# Designing a minibinder for a YARHG domain protein

The surface this binder covers is part helix and part loop, with exposed aromatic and aliphatic side chains lying among acidic and basic ones. It belongs to our target, a YARHG domain-containing protein from Hyphomicrobiales.

Target sequence: MKTGRFIALAGALLTFSSAAYADCYEVFGCTERDRFNFEQLANGPNCEFLYMMRNRIYQQHQYCFKTARAIATLGNDNCRFNDVNQVPLSGVERANAATILQVEHAKGCPE

Starting minibinder, 65 residues: MKKLEKYIEKGKFEELFKELKSMPDYEEAEKVLNILLKASKNKMKKLQIKFMFKIIKEYFERKKR

This is the structural model for those sequences.
Amino acid sequence: MKTGRFIALAGALLTFSSAAYADCYEVFGCTERDRFNFEQLANGPNCEFLYMMRNRIYQQHQYCFKTARAIATLGNDNCRFNDVNQVPLSGVERANAATILQVEHAKGCPE
Amino acid sequence: MKKLEKYIEKGKFEELFKELKSMPDYEEAEKVLNILLKASKNKMKKLQIKFMFKIIKEYFERKKR
């Protein structure tokens, strides 16, 4: 008897919505999908751009920035999460944010 | 425009974004970004300017709401 005729109703639409929010960089990949390479980040973007890249990951998950620098750079419009630990980063996004921060430190970027 | 070109050359993306946000709408910011993109010969600068298109577009879309 065939019982697999019913449709997988919802999955495809949600997948499309997820892809619409990710930042994708020509050289580095997409923050939500691709693990960024330390050496490429160290040899490419400057400190200000690395800062923007890292904080964009949090902004796209509606983090409410606390520092004047982050607010001036990206703003707090429509943010929802005041606690950085509540921001719903995926494992890949968390790893990418950490990698970018490690590059910032290695380059001696201002805090 | 000379100020904005200097920001790109100096890597002052925070100041560039501040200036773009002060424009009347995305159309004006887009025109400026297109000029900066065409003037840039450096691959990394081009990547960074292309990213600015995305974040400034999102900024103006949020302002409408």
């Amino acid at each position: 008897m065939k019982t697999g005729r019913f449709i997988a109703l919802a999955g495809a639409l949600l997948t499309f919505s997820s892809a619409a929010y990710a930042d994708c960089y020509e050289v580095f990949g997409c923050t939500e999908r691709d693990r960024f390479n330390f050496e490429q980040l160290a040899n490419g973007p400057n400190c200000e751009f690395l800062y923007m890249m890292r904080n964009r990951i949090y902004q796209q998950h509606q983090y409410c920035f606390k520092t004047a620098r982050a607010i001036a750079t990206l703003g707090n419009d429509n943010c929802r999460f005041n606690d950085v630990n509540q921001v719903p980063l995926s494992g890949v996004e968390r790893a990418n944010a950490a990698t970018i921060l490690q590059v910032e430190h290695a380059k001696g970027c201002p805090e | 425009m000379k100020k904005l070109e200097k920001y790109i050359e100096k890597g002052k993306f925070e100041e560039l974004f501040k200036e773009l946000k002060s424009m009347p709408d995305y159309e004006e910011a887009e025109k400026v970004l297109n000029i900066l993109l065409k003037a840039s010969k450096n691959k990394m600068k081009k990547l960074q300017i292309k990213f600015m298109f995305k974040i400034i577009k999102e900024y103006f879309e949020r302002k409408k709401r």

The binder meets the target mainly through its second and fourth helices. Each variant is made from the working design, the best so far, and compared with it; mutations are always in the binder. All structures and outcomes here are computed predictions about the interface, not measurements.

1. Problem: What does F17H do in helix 2? Solution: Predicted affinity decreases. The binder's Phe17 rests against target Thr73 and Leu74, a patch that may suit a polar ring poorly. The variant cannot be placed reliably on the target, so the starting design stays.

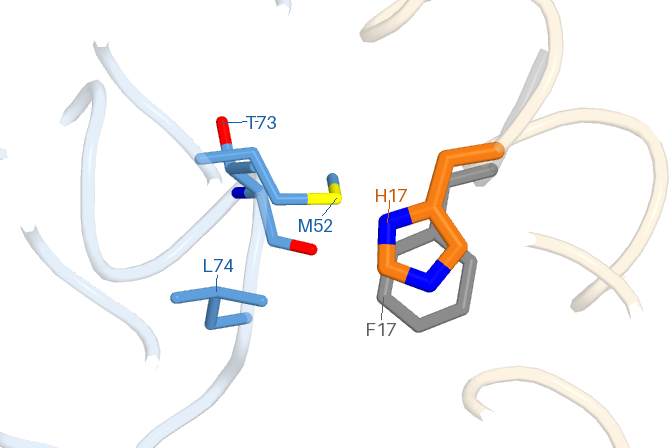
F17H near target Met52, Thr73 and Leu74, with the old side chain gray, the new one orange and target residues blue. The close-ups each come from a single predicted structure, whose polar contacts are dashed; the discussion ignores those that don't recur across predictions.

2. Problem: How do G11K in a loop and F13M and E14N in helix 2 fare together? Solution: They come out far behind in the prediction. In the working design, this stretch makes backbone hydrogen bonds to target Asn46 and Glu48, covers target Phe49 and Met52, and forms a salt bridge with target Arg69. No dependable pose emerges, and no single mutation can be blamed.

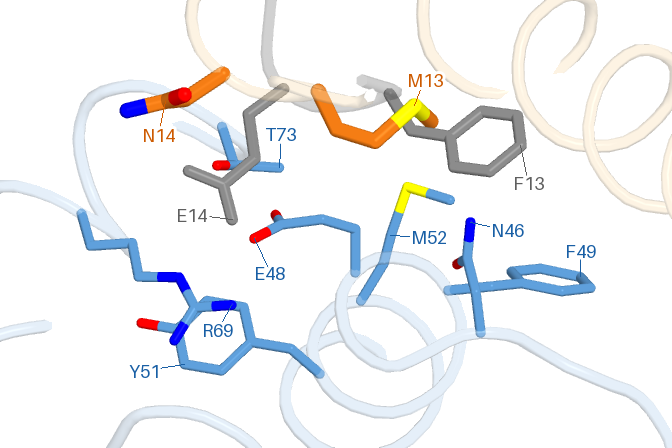
E14N and F13M with target Asn46, Glu48, Phe49, Met52 and Arg69.

3. Problem: What happens with F17V? Solution: Predicted affinity increases, and this becomes the working design. Valine keeps the contact with target Thr73 but gives up Leu74, while binder Lys21 gains a hydrogen bond to the backbone of that threonine. A smaller side chain that is still nonpolar may let helix 2 settle more comfortably.

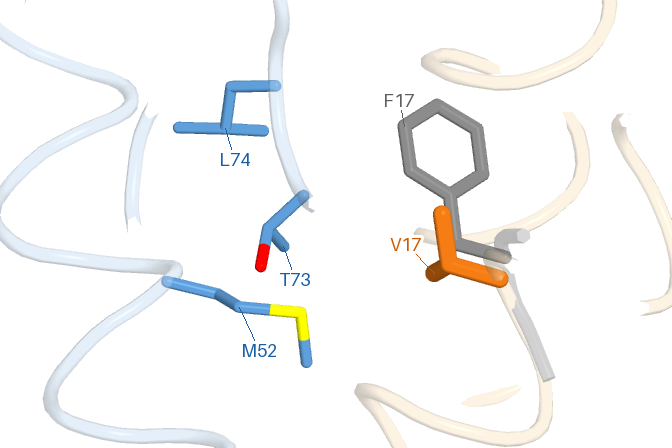
F17V beside target Met52, Thr73 and Leu74.

4. Problem: Does K54R in helix 4 make a difference? Solution: The variant is expected to be a stronger binder, and the mutation is carried forward. Both side chains form a salt bridge with target Asp23, although arginine also approaches the like-charged target Arg56. Its broad guanidinium group may pair with the aspartate well enough to outweigh that repulsion.

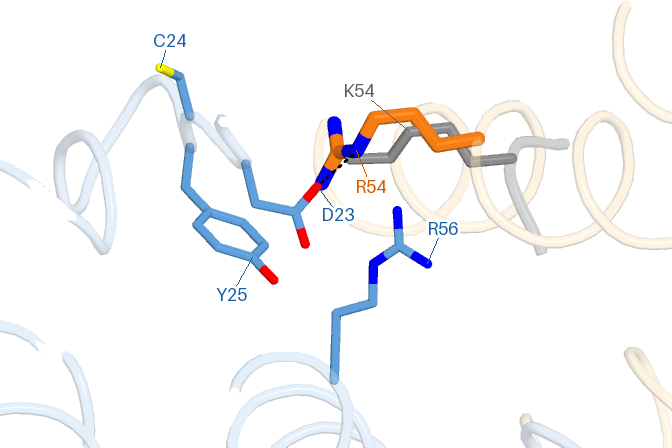
K54R with target Asp23, Tyr25 and Arg56.

5. Problem: What about M44H, also in helix 4? Solution: It is predicted to be very damaging. Binder Met44 lies against the target's loop residues Phe28, Gly44 and Pro45. Flexible, nonpolar methionine probably follows this surface better than a rigid polar ring, though the variant yields no trustworthy pose to check.

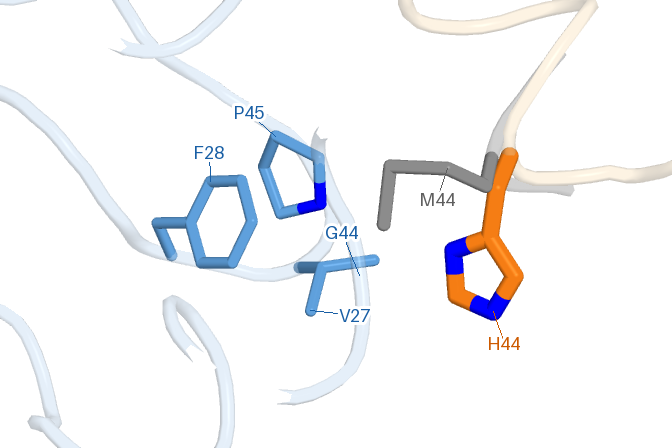
M44H laid onto the earlier design's pose, near target Phe28, Gly44 and Pro45.

6. Problem: What does E14N do on its own? Solution: Predicted affinity is much lower. Asparagine hydrogen-bonds to target Glu48 and Thr73, but the salt bridge to target Arg69 disappears, and binder Phe13 and Val17 each lose some packing. That charge pair seems to be worth more than the new hydrogen bonds.

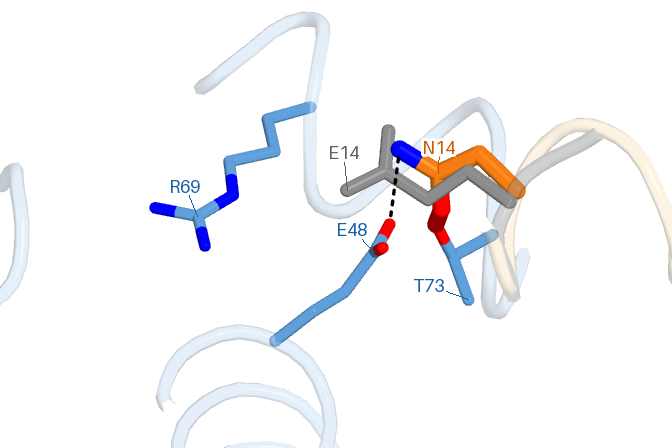
E14N with target Glu48, Arg69 and Thr73, the old binder laid onto the new pose.

7. Problem: How does helix 4 respond to L47Q, Q48A and F51L? Solution: The variant comes out far ahead in the prediction, and all three mutations join the working design. Binder Gln47 trades several nonpolar contacts for packing against target Glu26 and a hydrogen bond to its backbone. Binder Ala48 still meets target Phe49, and binder Leu51 still covers target Tyr25, Phe49, Met52 and Arg56. The new bond and the reduced bulk may both help, but their shares cannot be separated.

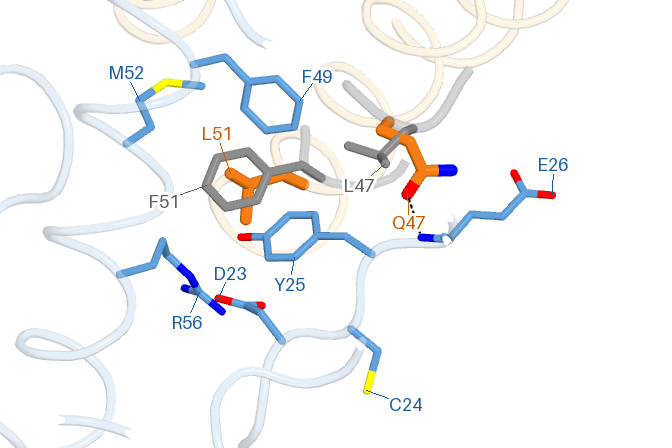
F51L and L47Q among target Tyr25, Glu26, Phe49, Met52 and Arg56.

8. Problem: What is the effect of F13H? Solution: It is predicted to be tolerated, with essentially no change, so the working design keeps Phe13. Histidine lets go of target Asn46 but still lies against target Glu48, Phe49 and Met52, with the backbone hydrogen bond intact. Another flat ring can apparently do the same job.

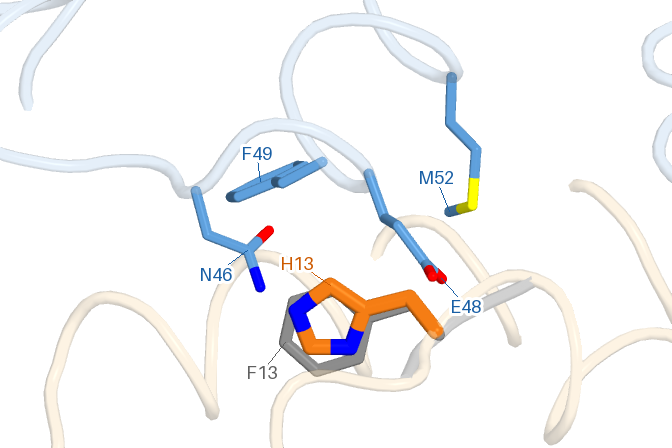
F13H against target Asn46, Glu48, Phe49 and Met52.

9. Problem: And F13Q at the same position? Solution: Predicted affinity decreases sharply. Glutamine gains a hydrogen bond to target Asn46 but leaves target Phe49, while binder Glu14 and Val17 lose touch with target Thr73. Since histidine is tolerated, the missing ring is a likelier cause than polarity itself.

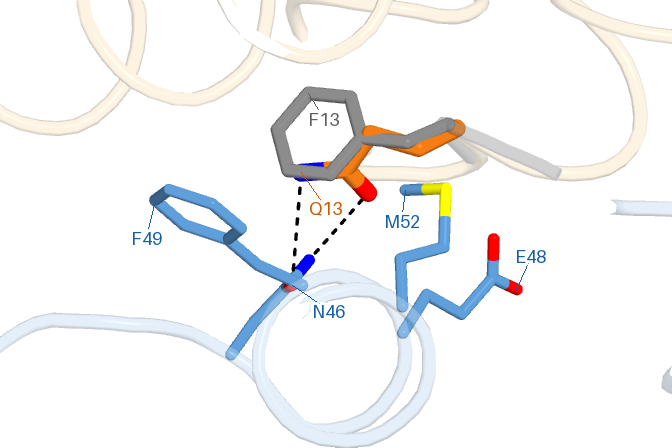
F13Q with target Asn46, Glu48, Phe49 and Met52.

10. Problem: How does E14D compare? Solution: The variant is expected to be a much weaker binder. Aspartate retains the salt bridge to target Arg69 but, being one carbon shorter, no longer packs against that residue or target Met52 and Thr73. This position appears to need reach as well as charge.

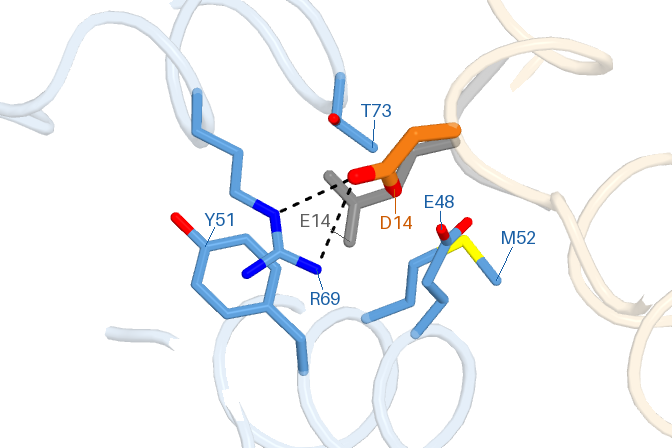
E14D near target Glu48, Met52, Arg69 and Thr73.

11. Problem: What follows from K21S in helix 2 with A48F and R62Y in helix 4? Solution: Predicted affinity is far lower. Serine loses lysine's hydrogen bonds to the target backbone at Ala72 and Thr73, and tyrosine gives up a salt bridge with target Asp77, only grazing Asn78. The new phenylalanine still meets target Phe49, but binder Gly11 and Phe13 lose their backbone hydrogen bonds. Any of these losses could contribute.

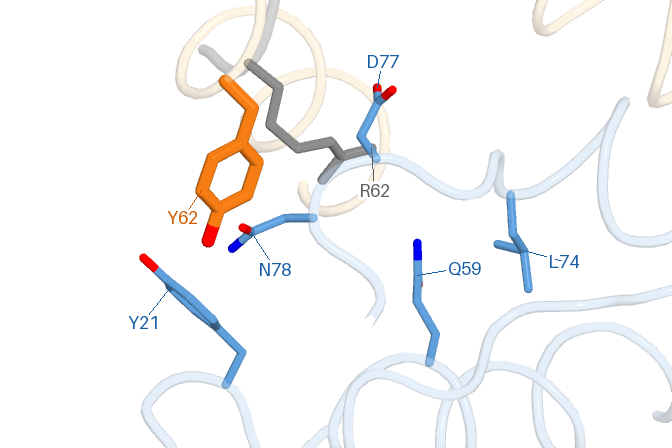
R62Y near target Gln59, Asp77 and Asn78.

12. Problem: What does E14H bring? Solution: It comes out well behind in the prediction. Histidine keeps the backbone bond and packing with target Glu48 but loses target Met52, Arg69 and Thr73. A mostly neutral ring seems unable to replace a long, acidic side chain.

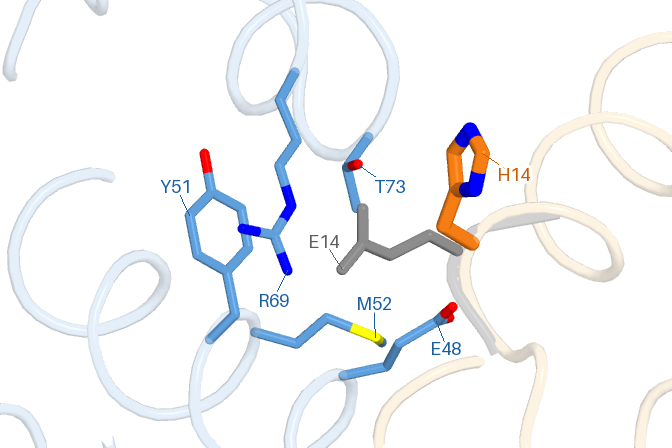
E14H beside target Glu48, Met52, Arg69 and Thr73.

13. Problem: How do L51E, R54M and R62W fare along helix 4? Solution: The combination is predicted to be highly damaging, with no reliable placement on the target. It removes the arginines that pair with target Asp23 and Asp77 and puts a charge where leucine meets a largely nonpolar patch. Each is a plausible cost, but none is isolated.

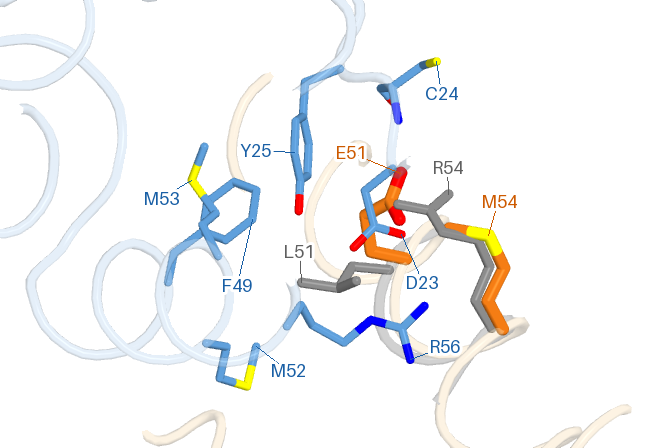
L51E and R54M laid onto the earlier design's pose, with target Asp23, Tyr25, Phe49, Met52 and Arg56.

14. Problem: What about F13E, R54H and R62Y together? Solution: Predicted affinity decreases greatly. The new glutamate hydrogen-bonds to target Asn46, but misses target Phe49 and sits near the like-charged target Glu48. The salt bridges to target Asp23 and Asp77 also vanish, and tyrosine's hydrogen bond to target Asn78 apparently cannot offset the combined losses.

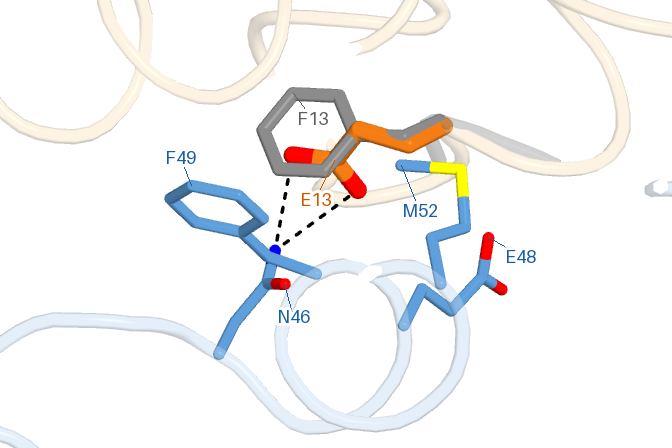
F13E among target Asn46, Glu48, Phe49 and Met52.

15. Problem: What does A48W change? Solution: A far weaker binder is expected. Tryptophan touches target Phe49 as alanine does, but binder Gly11 and Phe13 lose their backbone bonds to target Asn46 and Glu48. The variant containing A48F loses the same bonds, suggesting that bulk here displaces the start of helix 2.

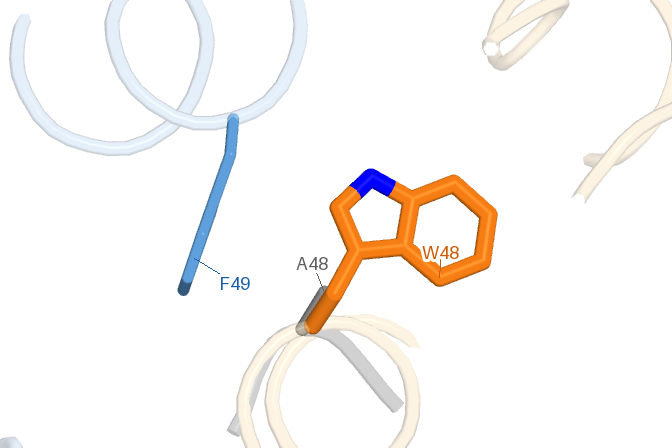
A48W next to target Phe49.

16. Problem: How do E14N, K21V and Q47L behave together? Solution: Predicted affinity is much lower, and the pose is uncertain. The new side chains cannot form the salt bridge to target Arg69 or the hydrogen bonds to the target backbone at Ala72, Thr73 and Glu26. E14N alone fares badly in an earlier design, but the other two mutations are never tested singly.

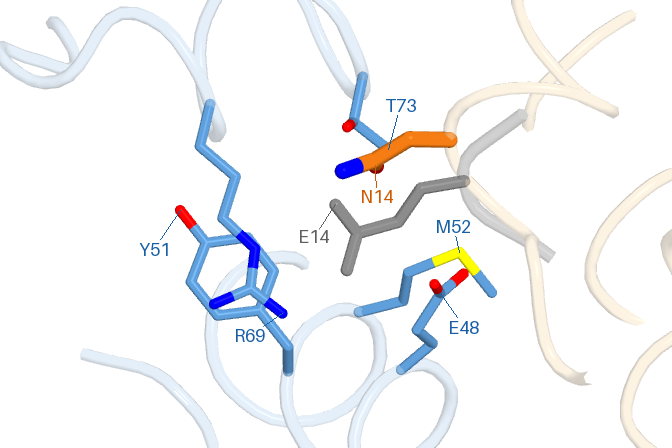
E14N laid onto the earlier design's pose, near target Glu48, Met52, Arg69 and Thr73.

17. Problem: What is the result of A48H? Solution: It comes out far behind in the prediction. Histidine reaches target Glu48 and Met52 as well as Phe49, but binder Phe13 loses its packing against target Asn46, Glu48 and Phe49. As with tryptophan, the larger side chain seems to crowd out its neighbor.

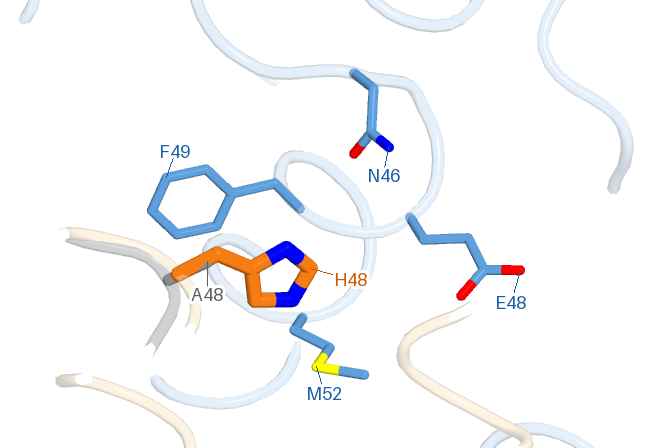
A48H with target Asn46, Glu48, Phe49 and Met52.

The best design overall is variant 7, carrying F17V, L47Q, Q48A, F51L and K54R. Its interface is confidently modelled, and its predicted affinity is far higher than that of the starting design.

Final sequence: MKKLEKYIEKGKFEELVKELKSMPDYEEAEKVLNILLKASKNKMKKQAIKLMFRIIKEYFERKKR

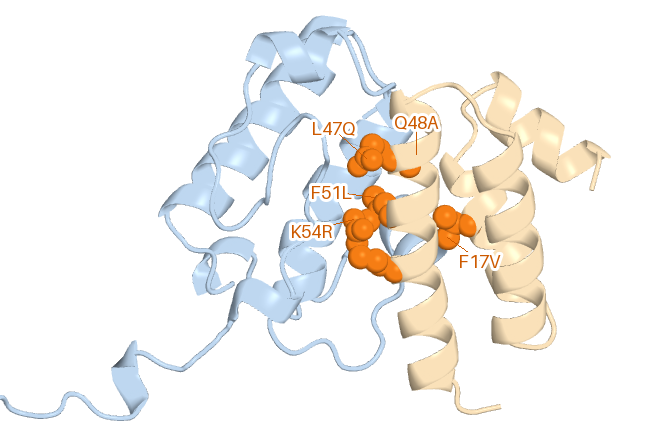
The final complex, with the target pale blue, the binder pale orange and side chains that differ from the start as orange spheres.

What does this target want from a binder? On helix 2, the predictions favor a flat ring at position 13 against target Phe49 and Met52, and glutamate at 14, which both pairs with target Arg69 and packs beside it. At 17, small, nonpolar valine is preferred to either ring tried. The best design also retains Lys21, bonded to the target backbone.

On helix 4, the predictions favor methionine at 44 and, as a set, glutamine at 47, alanine at 48 and leucine at 51 around target Phe49. Charge pairs complete that face: binder Arg54, Glu58 and Arg62 meet target Asp23, Arg56 and Asp77 respectively, although only position 54 is tested alone. The predictions argue against losing the ring at 13, shortening or neutralizing the glutamate at 14, placing histidine at 17 or 44, and putting a bulky ring at 48.